Nanobody swaps against the flagellar protein FliT

The target was the flagellar protein FliT from Lachnospiraceae, possibly a single domain of it. The site was a mostly helical surface mixing hydrophobic and charged side chains.

Target sequence: MTGAYIDEIIKQYQKQYRIMTEIEHLTGELESAIQANDHVSIQLVLEMRQQAIHEMEACRRAVIILIDSIPVEQSGHIKGLLNKADDDIPGNEQEELLREKSYKVYEIVRHVIEMDRKLSLKTAGKDSFYYT

Starting nanobody: QVQLVESGGGSVQAGGSLRLSCAASGSISRIDDMGWYRQAPGKQRELVAAISRSGSADYADFVKGRFTISRDNAKNTVYLQMNSLKPEDTAVYYCKADIYRGLGPADFDSYWGQGTQVTVSS

In silico complex, binder last:
Amino acid sequence: MTGAYIDEIIKQYQKQYRIMTEIEHLTGELESAIQANDHVSIQLVLEMRQQAIHEMEACRRAVIILIDSIPVEQSGHIKGLLNKADDDIPGNEQEELLREKSYKVYEIVRHVIEMDRKLSLKTAGKDSFYYT
Amino acid sequence: QVQLVESGGGSVQAGGSLRLSCAASGSISRIDDMGWYRQAPGKQRELVAAISRSGSADYADFVKGRFTISRDNAKNTVYLQMNSLKPEDTAVYYCKADIYRGLGPADFDSYWGQGTQVTVSS
């Protein structure tokens, strides 16, 4: 049933938000370690952040798989809600929650990418969705 | 556009092995996720395995331990090594590729192959 898939997608976005909060924290720690020239901390934080990025990749893929399980007509609407298309308006409270949770993830991802750009992190995540 | 060509399907006895390959071609800057789905007669299409660009893999519960997904990013090719095949694995296997278009959580395009038949005889 499409509603059960939407509930699971919401849970995945909640998990993504928690992971992105961890990545945000680790990116702040990286900035501090760089300013202090603390090379041991830099290496450690980069490794922790890469692990969290791998977890985020798995969660993003889980959402795509869930969307693939929804019939094409309904999945197009769900994608439109997530991309904030003008023609796709939430039809119920479940869809409102989906859009709210996905938007929170979008906001923190944008924020972390901007932090990353300021730190000039060239190799970390060239194989992740954050460095397109 | 991206075109996906599967190969390696066929008929095998129960307990046997097959290796599926799927090569992507066309206007490709990069492919983010690749994976394999299957559909048996009268059943819905279901995930078998998926792998990210960084090599992180996920498997459906029913295939863990028997199948291994891998990819070669330089060749834009994904592989599925299928061991200890059972008659229940008989299905058409489809390759899928996802390309992310942006930062939004649903900013991606998906491409599907035409499928390759796998038949496992008892």

With each chain numbered sequentially, binder Tyr100, Phe108 and Leu47 initially covered target Ile64 and Ile65, while binder Asp58 and Lys96 formed salt bridges to target Arg61 and Asp68, respectively. All structures and outcomes were computed, and none was confirmed by experiment.

Step 1 tried S56K+D98K, where binder Ser56 grazed target Arg61 and Asp98 grazed target Ile64. The variant ranked worse than the start, which remained the current lead. No reliable pose emerged, but two added positive charges may have been unwelcome near target Arg61.

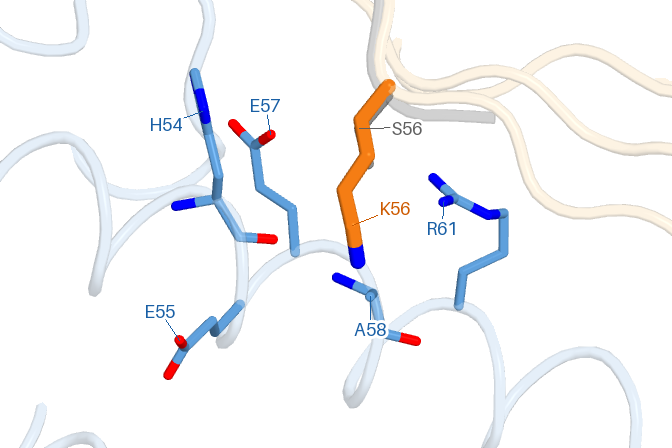
S56K laid onto the earlier pose near target Glu57 and Arg61, with the old side chain gray, the new one orange and target residues blue. Throughout, dashed lines are the polar contacts of just the one model drawn; the text goes by what most predictions agree on, which may be fewer bonds.

Step 2 was R53K+R101P. Binder Arg53 formed a salt bridge with target Asp127, and Arg101 had no stable partner. The ranking was about level, so the lead stayed. In a shifted pose, the bridge and several other contacts disappeared while Pro101 brushed target Tyr13 and Leu82, suggesting the bridge was dispensable.

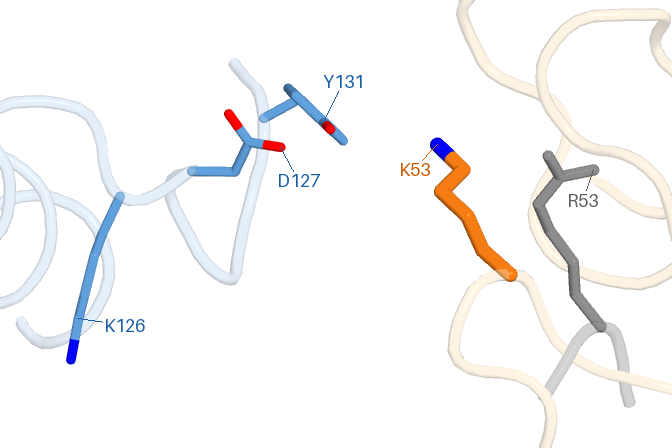
R53K beside target Lys126, Asp127 and Tyr131.

Step 3 tested I99V+A106F. Binder Ile99 made no lasting contact, while Ala106 rested against target Leu82. The pair was computed to be unfavorable and was dropped. Without a dependable pose, the cause stayed unclear.

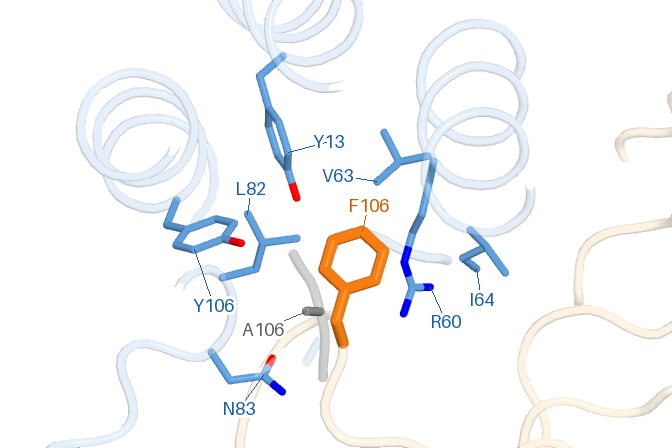
A106F among target Tyr13, Leu82 and Asn83.

Step 4 made D98T, at the binder aspartate that skimmed target Ile64. It ranked better and became the current lead. Thr98 touched Ile64 just as lightly, but binder Ser56 reached target His54, binder Pro105 reached target Leu82, and binder Ser110 replaced Tyr37 in hydrogen bonding to target Asp68. A small neutral residue probably suited this hydrophobic neighbor better than aspartate or lysine.

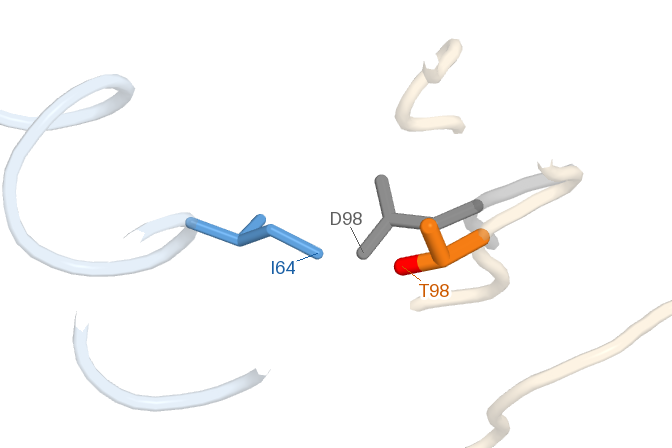
D98T next to target Ile64.

Step 5 introduced D33W+A106D. Binder Asp33 formed a salt bridge with target Arg61; Ala106 lay against target Lys79 and Leu82, its backbone hydrogen bonded to Asn83. The modelled interface improved greatly, and both swaps were carried forward. The pose shifted, with Trp33 covering target Arg61, Ile64 and Ile65, and Asp106 meeting target Leu82 and Asn83. Binder Tyr37 regained target Asp68 and binder Gln44 reached target Pro71, though a few other contacts lapsed. Burying the isoleucines under a broad indole ring plausibly helped, but neither swap was tested alone.

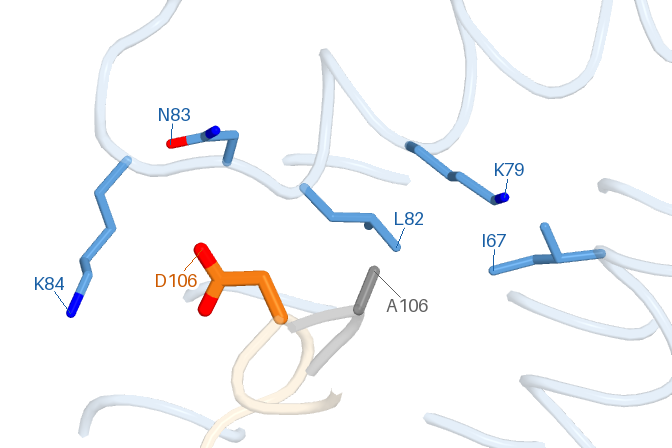
A106D near target Lys79, Leu82 and Asn83.

Step 6 was I99V+L103W. Binder Ile99 still lacked a partner, and Leu103 touched target Ile113 and Tyr130. The variant was superior by the score and became the current lead. Trp103 lay along target Ile53, Met56, Glu57 and Arg60, where its ring could cover both hydrophobic residues and the carbon stems of charged ones. Val99 remained unengaged, making tryptophan the likelier contributor, though unproven.

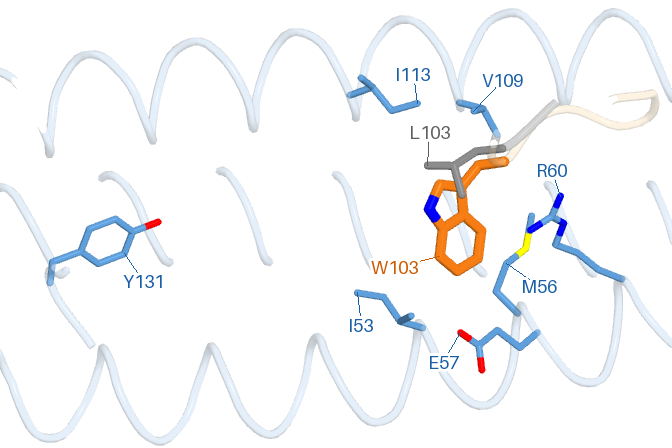
L103W with target Ile53, Met56, Glu57, Arg60 and Ile113.

Step 7 tried S54A+D107L. Binder Ser54 had no consistent contact, and Asp107 grazed target Arg60. The pair ranked far worse. Both positions kept their contact patterns, and binder Trp103 even gained a hydrogen bond to the backbone of target Phe129. The contacts did not explain the drop, although losing a negative charge near target Arg60 might.

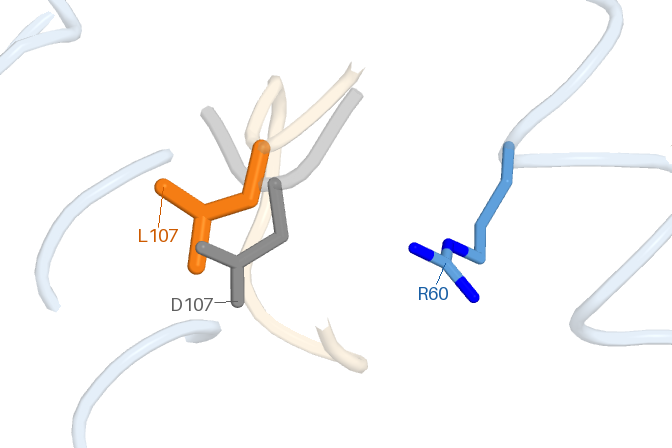
D107L beside target Arg60.

Step 8 made P105G, where the binder proline sat among target Tyr13, Ser102, Val105 and Tyr106. The modelled interface deteriorated sharply, and the variant could not be placed reliably. Glycine presumably removed both the ring filling this patch and its restraint on the CDR3 loop.

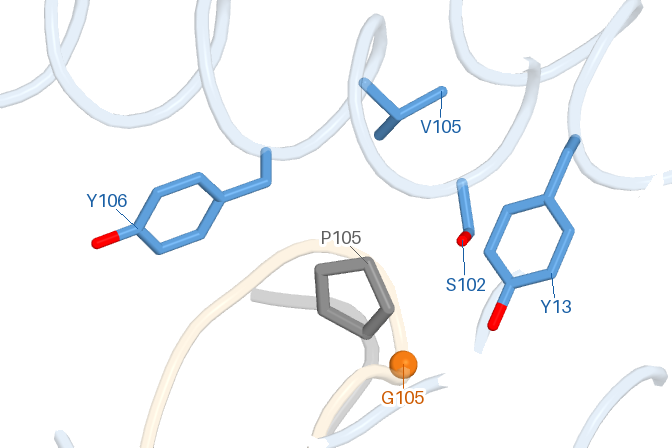
P105G among target Tyr13, Ser102, Val105 and Tyr106.

Step 9 tested A57T+G104I. Binder Ala57 had no regular partner, while Gly104 lightly touched target Arg60 and Val109. The result was inferior by the score. Thr57 added no contact, and Ile104 reached target Tyr106, but binder Trp103 lost target Ile53 and Arg60, and binder Pro105 lost target Tyr13. The branched side chain seemed to unseat its neighbors.

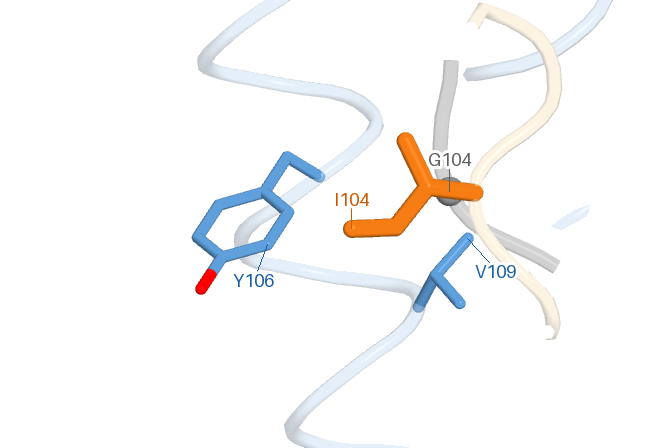
G104I near target Tyr106 and Val109.

Step 10 was F108Y, at a binder ring lying against target Ile64 and Lys79. The ranking hardly moved, and the lead kept phenylalanine. Tyr108 held Ile64 but lost Lys79, suggesting that the ring's hydrophobic contact mattered more and the hydroxyl added little.

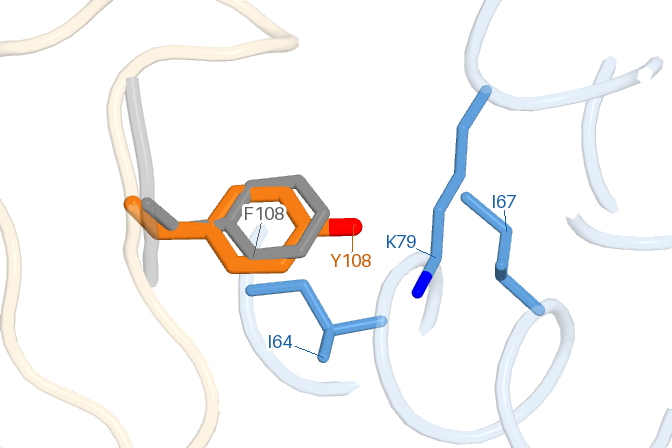
F108Y with target Ile64, Ile67 and Lys79.

Step 11 introduced W33D+D106F. Binder Trp33 covered target Arg61, Ile64 and Ile65, and Asp106 met target Leu82 and Asn83. The variant was expected to be a weaker binder. Asp33 retained only Arg61, while Phe106 added target Lys79. That and gains elsewhere in CDR3 apparently could not offset losing tryptophan's cover of the isoleucines.

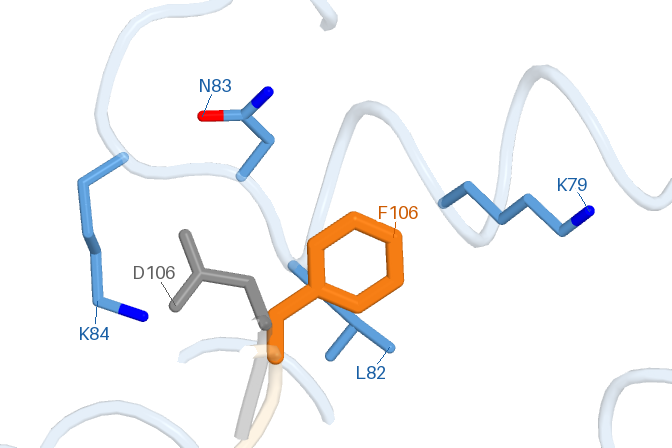
D106F beside target Lys79, Leu82 and Asn83.

Step 12 tried G104I alone, at the binder glycine skimming target Arg60 and Val109. It ranked far worse. Ile104 only brushed target Arg60 and Tyr106, while binder Trp103 lost target Ile53, Met56 and Arg60. Bulk here again appeared to dislodge the tryptophan; why the penalty was smaller alongside A57T was unclear.

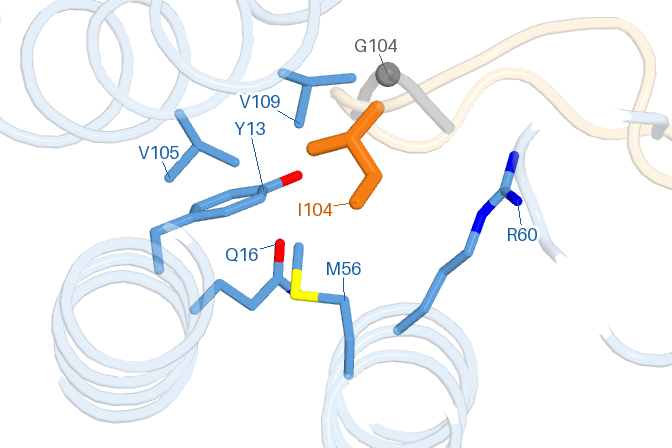
G104I among target Met56, Arg60, Val105 and Val109.

Step 13 made R101K, at a binder arginine with no persistent target contact. The swap was computed to be unfavorable. Lys101 kept the charge and also lacked a partner, so the contacts offered no explanation.

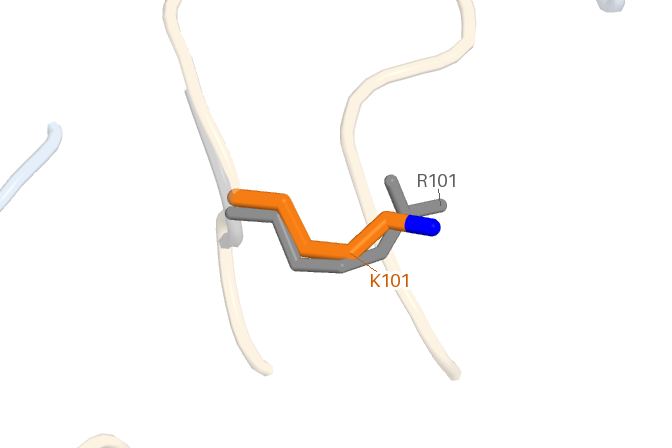
R101K, with no target residue close enough to draw.

Step 14 was G102Y+W103Y. The backbone of binder Gly102 hydrogen bonded to target Arg60, and Trp103 lay across target Ile53, Met56, Glu57 and Arg60. The pair was far inferior by the score and gave no trustworthy pose. Replacing glycine may have distorted the loop, or the smaller ring at 103 may have covered too little.

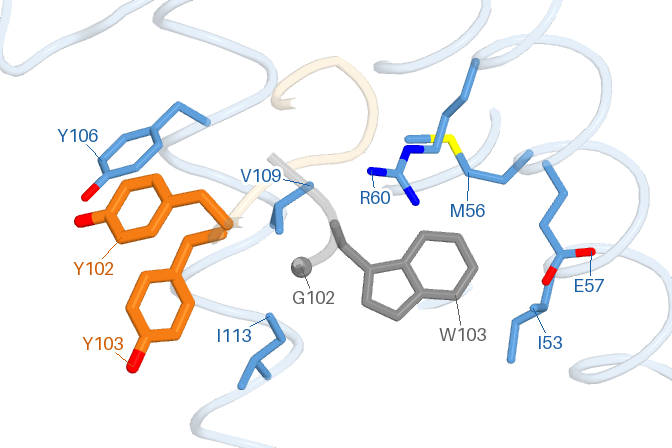
G102Y+W103Y laid onto the earlier pose near target Ile53, Met56 and Arg60.

Step 15 tested D58V+W103Y, changing the same tryptophan together with binder Asp58, the salt bridge partner of target Arg61. It ranked far worse. The pose was uncertain, and the lost charge pair, the smaller ring or both could have been responsible.

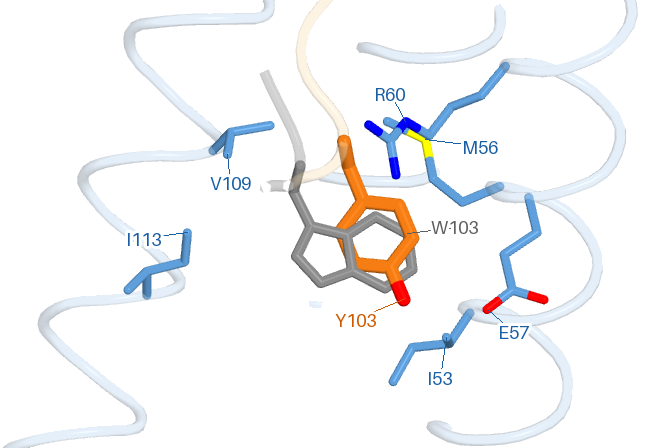
W103Y laid onto the earlier pose beside target Ile53, Met56, Glu57 and Arg60.

Step 16 made D58Y, changing only that binder aspartate paired with target Arg61. The modelled interface deteriorated severely. The pose shifted, and Tyr58 leaned on Arg61 and hydrogen bonded to it. Neutral contact seemed a poor substitute for a compact negative charge, consistent with the valine variant.

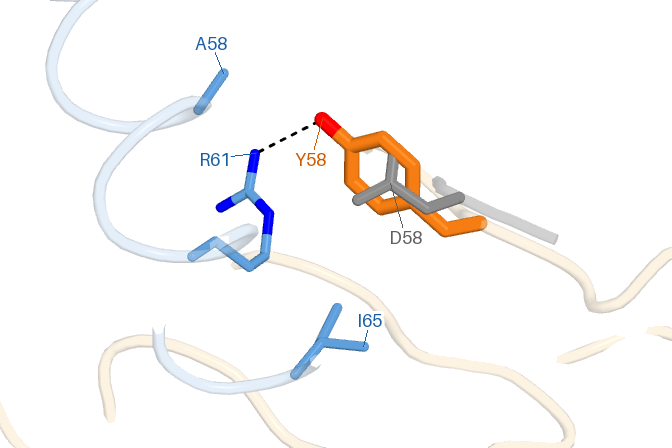
D58Y near target Ala58, Arg61 and Ile65.

Step 17 tried Y100F+G104S. Binder Tyr100 rested on target Arg60 and Ile64, and Gly104 grazed target Arg60 and Val109. The pair ranked worse. Phe100 kept both partners, Ser104 made only glancing contacts, and binder Trp103 gained target Val109 and a hydrogen bond to the Phe129 backbone. These contacts left the loss unexplained, though a loop shape needing glycine would fit every variant at 104.

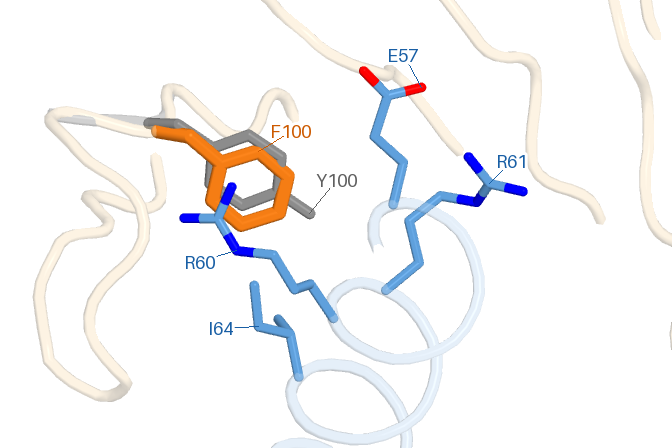
Y100F beside target Arg60 and Ile64.

Step 18 introduced W33D+D106I, with binder Trp33 again starting on target Arg61, Ile64 and Ile65, and Asp106 on target Leu82 and Asn83. The variant was computed to be unfavorable. Asp33 kept only Arg61, and Ile106 added target Lys79. The resemblance to step 11 pointed toward the missing tryptophan, although both variants also removed Asp106.

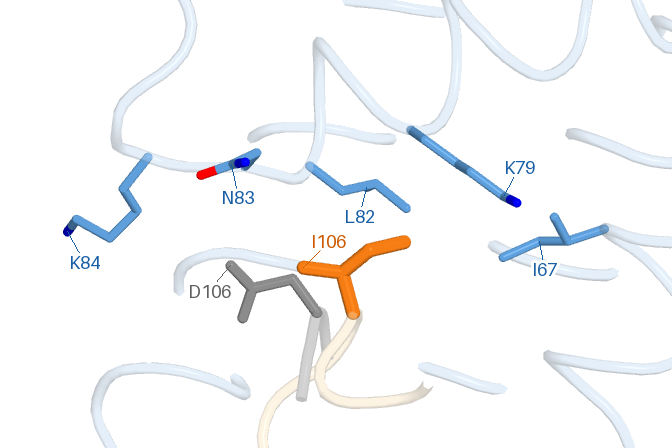
D106I with target Lys79, Leu82 and Asn83.

The best design was the lead from step 6, carrying D33W+D98T+I99V+L103W+A106D. It ranked far better than the start, and its interface was predicted with confidence.

Final nanobody: QVQLVESGGGSVQAGGSLRLSCAASGSISRIDWMGWYRQAPGKQRELVAAISRSGSADYADFVKGRFTISRDNAKNTVYLQMNSLKPEDTAVYYCKATVYRGWGPDDFDSYWGQGTQVTVSS

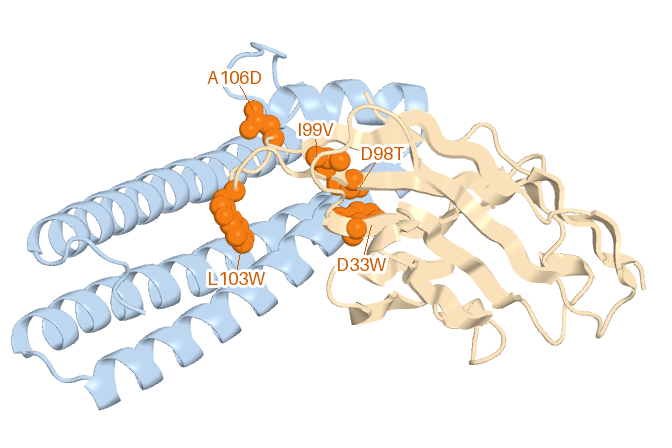
The final complex, with the target pale blue, the binder pale orange and side chains differing from the start as orange spheres.

Against this target, the predictions favored large aromatic side chains on helical surface: binder Trp33 over target Arg61, Ile64 and Ile65, and binder Trp103 over target Ile53, Met56, Glu57 and Arg60, though each arrived with a second swap. Binder Tyr100 and Phe108 added rings around target Ile64, with tyrosine tolerated at 108, and binder Pro105 fitted between target Tyr13 and Tyr106. The favored polar arrangement paired binder Asp58 with target Arg61, and binder Lys96 and Tyr37 with target Asp68. On the binder, it also included a small neutral residue at 98 and, less certainly, aspartates at 106 and 107. The predictions argued against replacing binder Asp58, Arg101 or Pro105, and against adding bulk at Gly104 and possibly Gly102.